# Tuning a two-helix minibinder against a GNAT acetyltransferase

The target is a GNAT family acetyltransferase from Actinomycetota, or possibly one domain of it: MRLVQLPAAVFTALAAGDLAAADELSPVPLTAYFAGPDWASVWRRRAAQLTTHPEDAGWITRVIWDPTRRAAVGRAGFHGAPDRDGMVEIGYAVGPVWRRQGYARAAFEQLLTRARAEPAVRTVRVTISPTNTASRALALPYGFVPVGEQEDDEDGLELVYEVAADDLRA

The starting binder has 65 residues: MTFEEYVRRNAPDIRRRFLRRLSYFLRRLAAGRRIRREQARSFLRLFAEDFYEQIRHDWEEALAQ

Structure prediction before any mutation:
Amino acid sequence: MRLVQLPAAVFTALAAGDLAAADELSPVPLTAYFAGPDWASVWRRRAAQLTTHPEDAGWITRVIWDPTRRAAVGRAGFHGAPDRDGMVEIGYAVGPVWRRQGYARAAFEQLLTRARAEPAVRTVRVTISPTNTASRALALPYGFVPVGEQEDDEDGLELVYEVAADDLRA
Amino acid sequence: MTFEEYVRRNAPDIRRRFLRRLSYFLRRLAAGRRIRREQARSFLRLFAEDFYEQIRHDWEEALAQ
């Protein structure tokens, strides 16, 4: 499993719901689910982000790619480069038909490995809905602790979980 | 092996992990500019519940091996 970086034009196409354009520009084949409504807000945010912060391109959302099955199964990445306090936030999602096959954990572990290797990263953050038991169960083995709450216009109340990069084991 | 036996056998590791996570948690509370008493109480409860679940998960994985 690999995390495949996308060109900015792919984010723009996915944000518009244009699978044909996104697929043509993508380094790997995409699916209708990528251009669908469930992830549209993420693609809009990343497209807008890269217009003002092109330096984030290497940090942000990638495709979870399974080369053995030749399948784009999800998305995973940081929300951006480390902030002034050395914090990076992880976001991920696996398409419904690919869930519970270890893809989310594999992607999460690759991002944690990168975060531990980056000198500028001091803290890794995830935000998790209080009712999302699967995401909480995924994060807890890596030592994340609840440190706050936030309101998200789209997702409502979320718990903020963090772990110091020095406490990561992968 | 029972959960109680697991905890006894792994007590040094569990204590070390608890203290590192508690230290980080407390640093975040001390650095928090807008954490209120009610939020602090809620986070302490979550911290304890989540740590317990982490240890139970480790025990269940040990049983599966």
């Amino acid at each position: 499993m690999r995390l495949v970086q996308l060109p900015a034009a792919v984010f723009t196409a996915l944000a518009a719901g244009d699978l044909a354009a996104a697929d043509e520009l993508s380094p790997v084949p995409l699916t209708a689910y990528f251009a669908g409504p469930d992830w549209a807000s993420v693609w809009r945010r990343r497209a807008a982000q890269l217009t003002t912060h092109p330096e984030d391109a290497g940090w942000i959302t990638r495709v979870i790619w399974d080369p053995t099955r030749r399948a784009a199964v999800g998305r995973a990445g940081f929300h951006g480069a480390p902030d002034r306090d050395g914090m990076v936030e992880i976001g991920y999602a696996v398409g419904p038909v690919w869930r519970r096959q270890g893809y989310a954990r594999a992607a999460f572990e690759q991002l944690l490995t990168r975060a531990r290797a980056e000198p500028a990263v001091r803290t890794v953050r995830v935000t998790i809905s209080p009712t999302n038991t699967a995401s909480r169960a995924l994060a807890l083995p890596y030592g994340f602790v609840p440190v706050g709450e936030q309101e998200d216009d789209e997702d409502g109340l979320e718990l903020v979980y963090e772990v110091a990069a020095d406490d990561l084991r992968a | 092996m029972t959960f109680e036996e697991y905890v006894r056998r792994n007590a040094p590791d569990i204590r070390r992990r608890f203290l590192r996570r508690l230290s980080y948690f407390l640093r975040r509370l001390a650095a928090g500019r807008r954490i209120r008493r009610e939020q602090a109480r809620s986070f302490l409860r979550l911290f304890a519940e989540d740590f317990y679940e982490q240890i139970r998960h480790d025990w269940e994985e040990a049983l599966a091996q």

The site centers on two strands of the target, one carrying V145, P146, V147 and E149, the other L159, Y161, E162, V163 and A164. Nearby are G143 in a loop, and R136, L140, P141 and D167 in helices. Every residue numbered above 100 here belongs to the target, and the lower numbers belong to the binder.

At the start, the binder's first helix lays R21 and Y24 against V145, with salt bridges from R20 to D167 and from R28 to E162. Its second helix presents F43, L46, F47, D50, Q54 and H57.

Nothing here is measured: the structures are computed, and the effect of each swap is inferred from those predictions. Each mutant is built on, and compared with, the best design so far, called the parent.

## 1. Y24F/F25L

Y24F/F25L is predicted to bind better than the start and becomes the parent. Both swaps sit in the first helix. Without its hydroxyl, residue 24 gives up a hydrogen bond to E162, but the ring still lies against V145, E162 and A164, and now V163 too. Next door, F25 only grazes P146, whereas L25 settles onto V147.

Elsewhere, E53 gains a salt bridge to R136, and Q54 trades a hydrogen bond to the backbone of F144 for contact with P141. Better nonpolar packing may outweigh the lost hydrogen bonds, though neither swap can be credited alone.

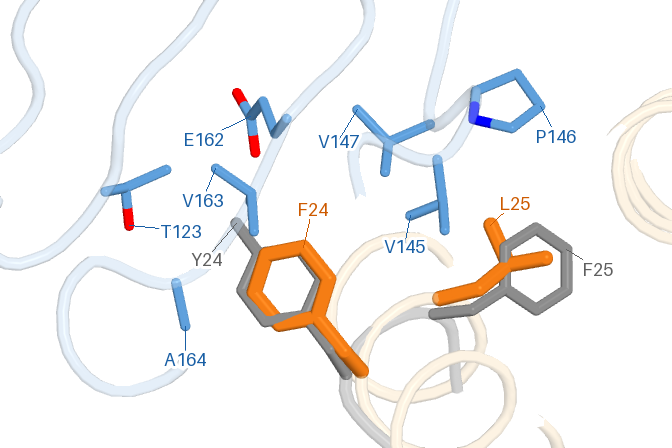
Y24F/F25L, with old side chains in gray, new ones in orange and target residues, including V145, V147, E162 and A164, in blue. Only one of the repeated predictions is pictured each time, with dashes for its possible hydrogen bonds; some don't hold up in repeat predictions, and the text doesn't count them.

## 2. F24Y/F47W

The calculation strongly disfavors F24Y/F47W and finds no reliable placement for the binder. In the parent, F47 reaches from the second helix to cover V145 and P146. Since the starting design docks with Y24, tryptophan is the likelier problem, perhaps because its double ring is too large for that spot.

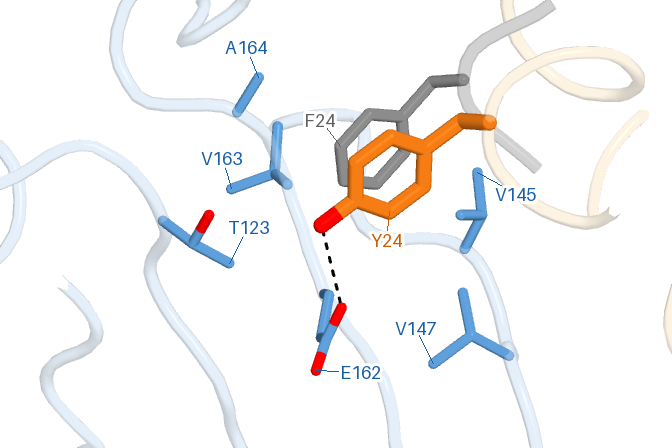
F24Y beside target residues V145, E162, V163 and A164.

## 3. R21K/L25R

R21K/L25R is predicted to bind far worse, again without a trustworthy pose. The parent's R21 lies against G143 and V145, and its L25 against V147. Lysine keeps the charge at 21 but lacks arginine's flat guanidinium group, while R25 brings a charge to a nonpolar contact. Either could be responsible.

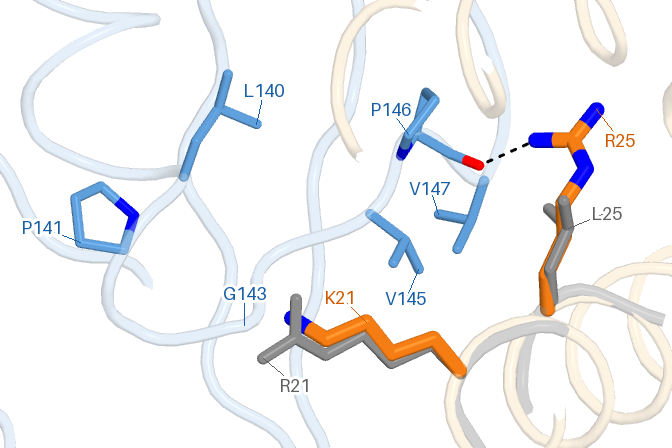
R21K/L25R with the target's G143, V145 and V147.

## 4. F43A

The single swap F43A is predicted to be beneficial, and it is carried forward. In the second helix, F43 presses against G148 and E149, while alanine merely brushes P146. Less contact is favored here, which suggests that the ring crowds the strand or sits poorly beside the charged E149.

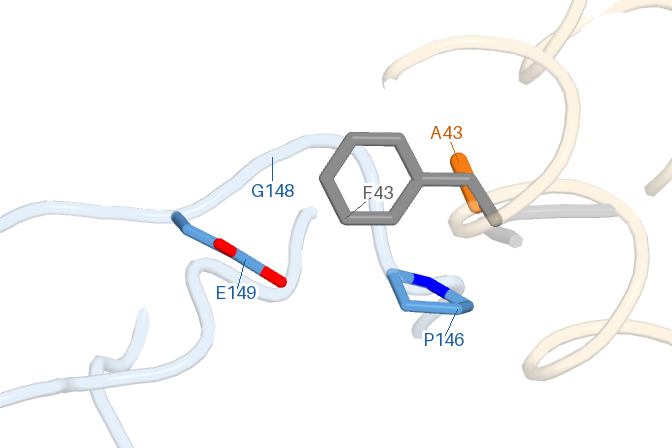
F43A near target residues P146, G148 and E149.

## 5. A43I/F47L

Together, A43I/F47L is predicted to destabilize the complex, so the parent stays. I43 touches P146, V147 and G148, and L47 keeps phenylalanine's partners, V145 and P146. On the first helix, F24 picks up V147, but R20 loses its packing with D167, and R21 its contact with G143. Renewed bulk at 43 may shift the binder, or leucine may cover its patch less well than a ring.

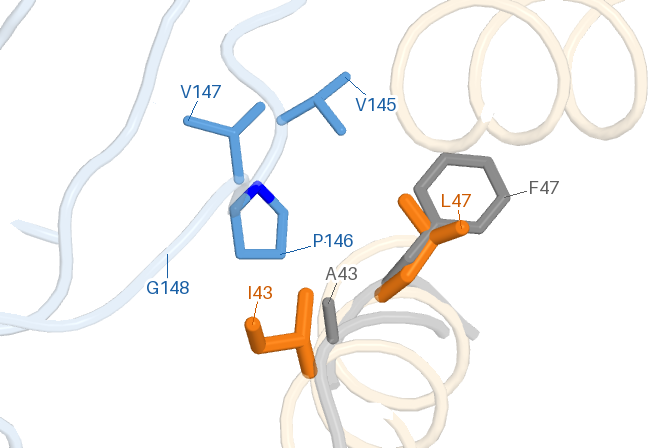
A43I/F47L along the target's V145, P146, V147 and G148.

## 6. P12G/Q39E

P12G/Q39E is predicted to bind worse. Neither position, 12 in the first helix or 39 in the second, holds a steady contact with the target before or after, so the contacts do not explain the result. Glycine's flexibility or the added negative charge could act indirectly.

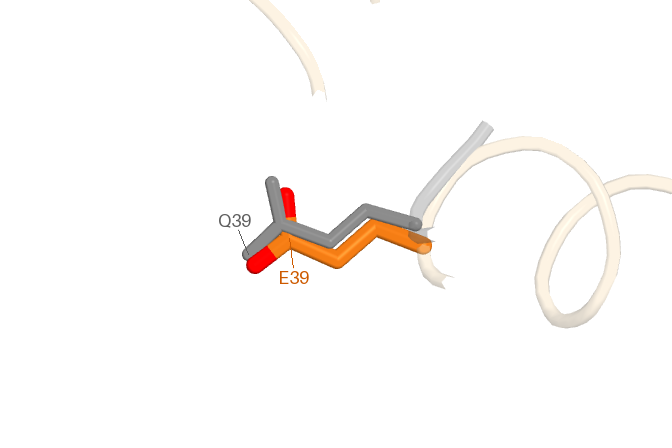
Q39E, with no target residue near enough to be drawn.

## 7. F47Y/Q54K

The pair F47Y/Q54K is predicted to be highly deleterious, and the binder's position becomes uncertain. In the parent, F47 rests on V145 and P146, and Q54, further along the second helix, on P141. The swaps bring a hydroxyl and a positive charge to nonpolar side chains, and either group could be costly to bury.

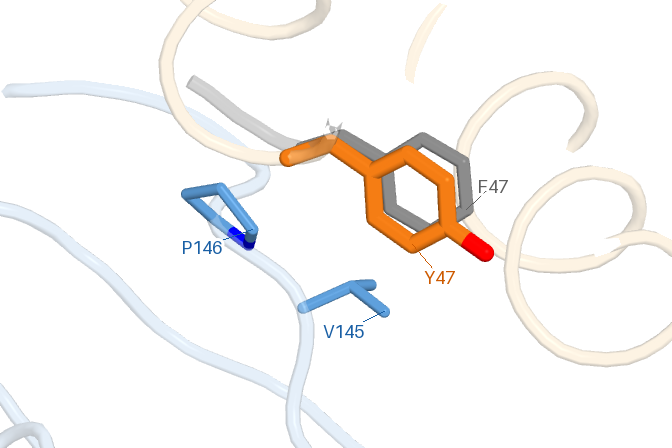
F47Y beside the target's V145 and P146.

## 8. E53D

E53D is predicted to be neutral, and the parent keeps its glutamate. Aspartate is one methylene shorter but forms the same salt bridge from the second helix to R136. Either reach appears adequate, plausibly because the target's arginine is long and flexible.

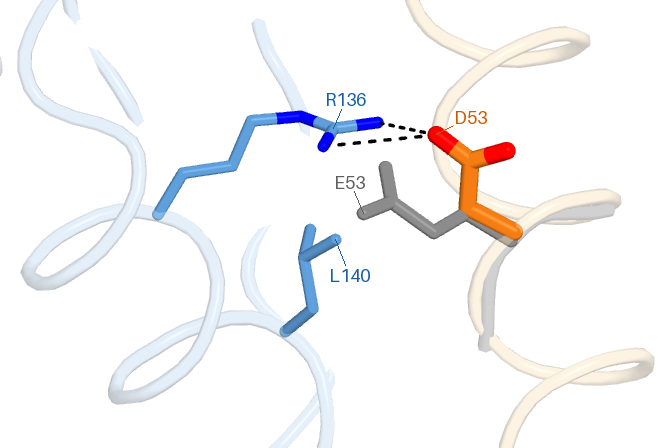
E53D with target residues R136 and L140.

## 9. F24L/E53Y

Predicted binding falls sharply with F24L/E53Y, and no dependable pose emerges. Leucine replaces the ring that spans V145 and the stretch from E162 to A164, while tyrosine removes the charge that pairs with R136. Both losses could matter, and this mutant cannot separate them.

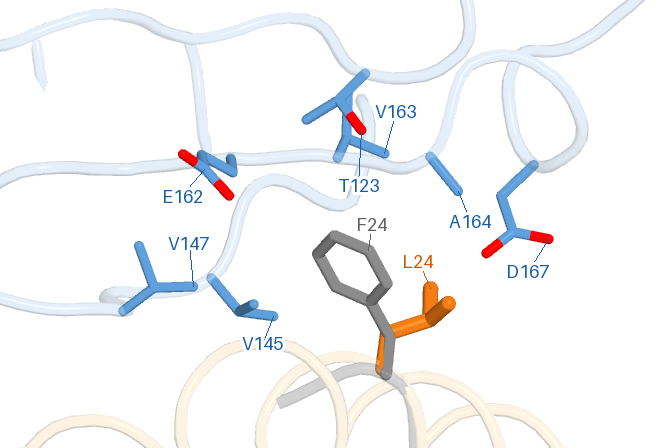
F24L, laid onto the parent's pose, among target residues V145, E162, V163 and A164.

## 10. R21I/L25M

R21I/L25M is heavily disfavored by the calculation, which cannot place the binder with confidence. In the parent, R21 meets G143 and V145, and L25 meets V145 and V147. Methionine is a fairly mild substitute for leucine, so suspicion falls more on the short, branched isoleucine, though the two swaps are confounded here.

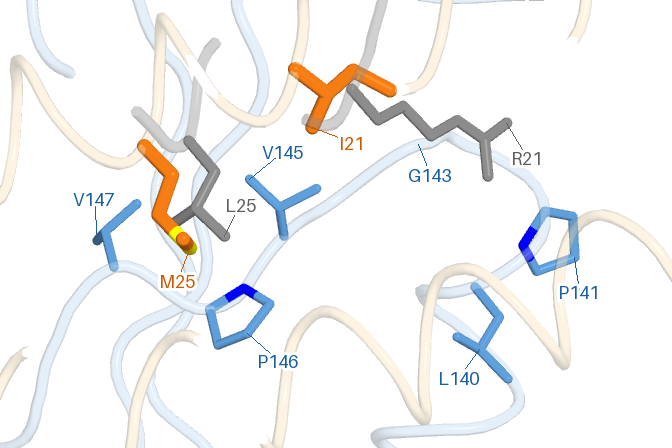
R21I/L25M near the target's G143, V145 and V147.

## 11. G32Q/S42R

G32Q/S42R is predicted to stabilize the complex, and this mutant becomes the parent. G32, in the binder's loop, has no lasting contact with the target, but glutamine reaches out to hydrogen bond with the backbone of V147. In the second helix, S42 scarcely reaches E149, whereas arginine forms a salt bridge with it. Each longer side chain finds a polar partner, and either or both may account for the gain.

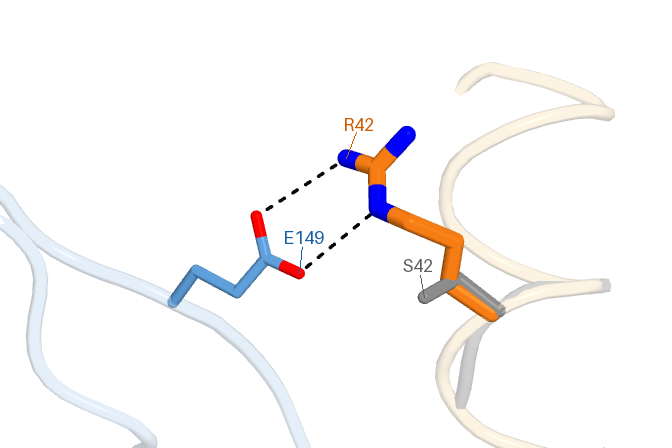
S42R and the target's E149.

## 12. R21I

On its own, R21I is predicted to bind far worse. The parent's arginine lies across G143 and V145, and replacing it is enough to leave the binder without a reliable pose. Isoleucine might seem a good partner for valine, but the position apparently needs something more, perhaps arginine's reach or its charged, flat tip. This swap could also account for mutant 10.

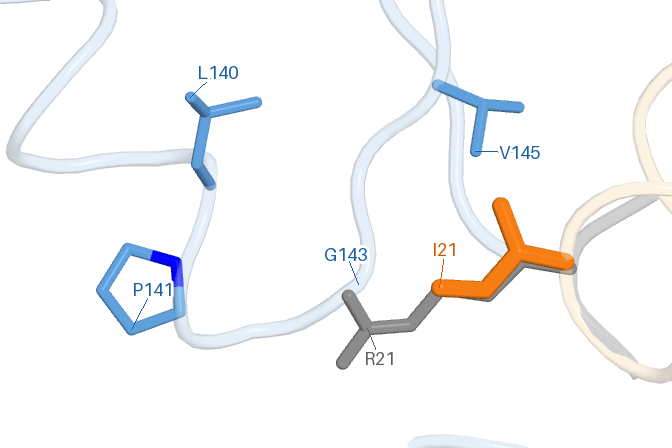
R21I, laid onto the parent's pose, with target residues L140, P141, G143 and V145.

## 13. R21H/S23A

The calculation disfavors R21H/S23A by a wide margin. Histidine still touches G143 and V145, and residue 23 has no steady target contact as serine or alanine. The contacts therefore offer no explanation, although a shorter, mostly uncharged histidine may be a poor stand-in for arginine even against the same neighbors.

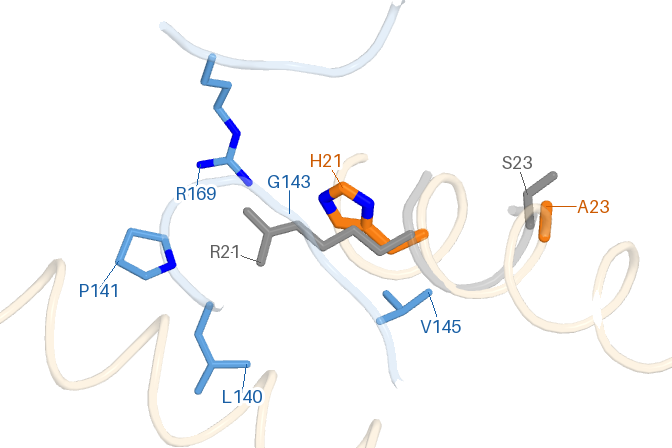
R21H/S23A with the target's G143, V145 and R169.

## 14. P12G/R21H

P12G/R21H is also predicted to be strongly deleterious. H21 again keeps G143 and V145, and residue 12 stays out of the interface. Histidine is the common factor with mutant 13 and so the likelier cause, but P12G, present in the disfavored mutant 6, may contribute.

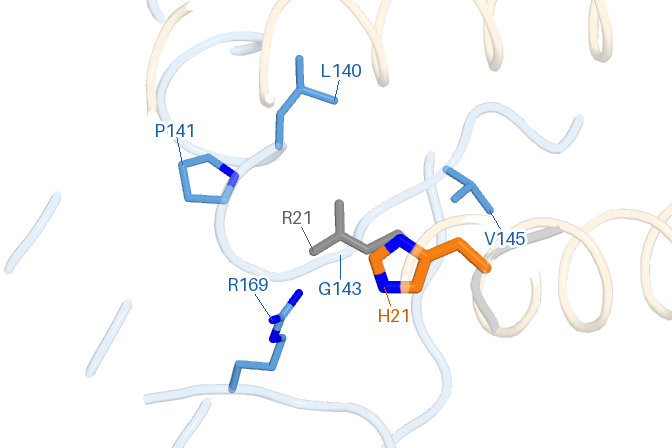
R21H near target residues L140, P141, G143 and V145.

## 15. R42G/F47S

With R42G/F47S, the complex is predicted to be much less stable. Glycine erases the salt bridge to E149 and may loosen the second helix. Serine at 47 keeps P146 but no longer reaches V145. A new hydrogen bond from R21 to the backbone of F144 apparently cannot make up for these losses.

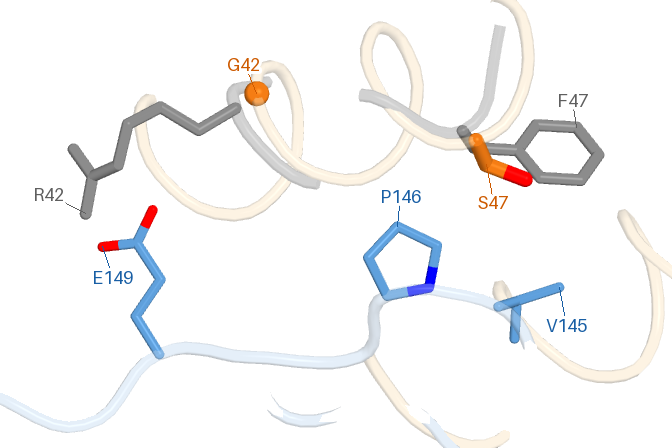
R42G/F47S beside the target's V145, P146 and E149.

## 16. R21T/F24V

R21T/F24V is predicted to bind much worse, with no credible docked arrangement. Both of the parent's residues lean on V145 from the first helix. Their replacements are small and beta-branched, so they probably cover less of the target and also suit a helix less well.

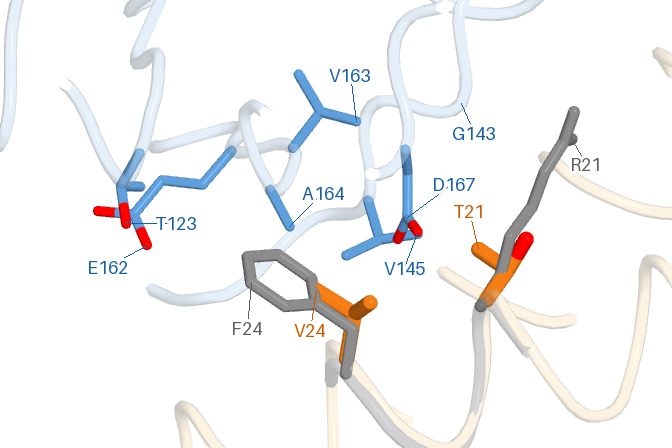
R21T/F24V, laid onto the parent's pose, with target residues G143, V145, E162 and A164.

## 17. F47Q/D50I

F47Q/D50I is strongly disfavored by the calculation. Like serine, glutamine at 47 holds P146 and loses V145. I50 keeps L140 and Y161 and adds P146, but cannot make aspartate's hydrogen bond to Y161. Q54 also gains L140. The added packing seems a poor trade for the ring, the hydrogen bond or both.

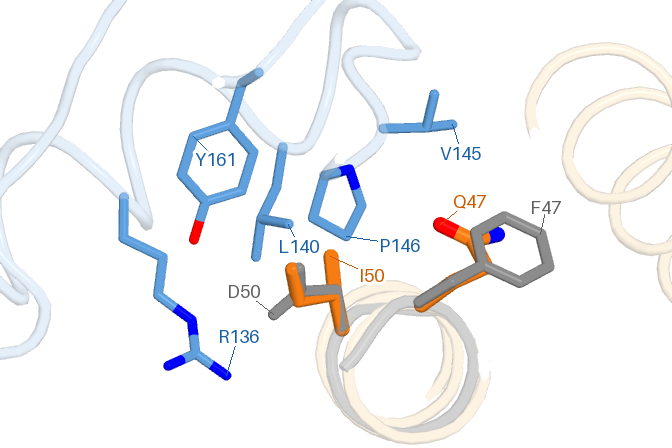
F47Q/D50I among target residues L140, V145, P146 and Y161.

## What the target wants

The best design is mutant 11, which carries Y24F/F25L/G32Q/S42R/F43A and is predicted to bind far better than the start: MTFEEYVRRNAPDIRRRFLRRLSFLLRRLAAQRRIRREQARRALRLFAEDFYEQIRHDWEEALAQ

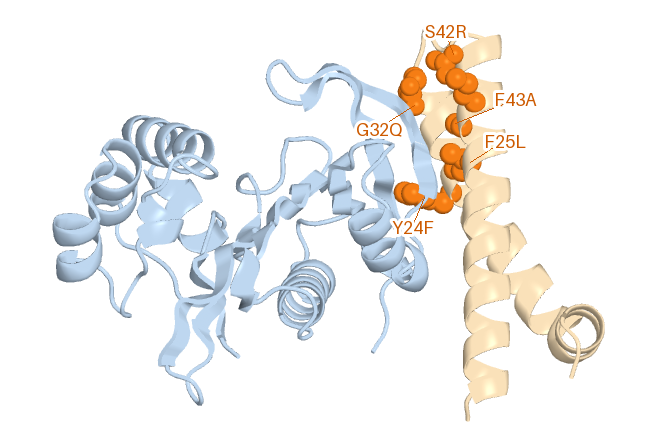
The whole final complex, with the target in pale blue, the binder in pale orange and side chains that differ from the start as orange spheres.

The predictions favor a binder that covers the target's nonpolar V145, P146 and V147 from both helices. In the confidently modelled final interface, F24, L25 and L29 do this from the first helix, and L46 and F47 from the second. Arginine at 21, against G143 and V145, is the clearest preference: every mutant that replaces it is strongly disfavored, including a single swap. Phenylalanine looks best at 24 and 47, though its alternatives all come paired with other swaps.

Around that core, the favored design has matched polar partners: R28 with E162, R42 with E149, Q32 with the backbone of V147, and D50 with Y161. R20 against D167 and Q54 against P141 complete the rim, and either acidic residue serves at 53.

The predictions also favor a small side chain at 43. They argue against bulk there, against shrinking 21 or 24, and, more tentatively, against a charge at 25 or a polar or oversized residue at 47.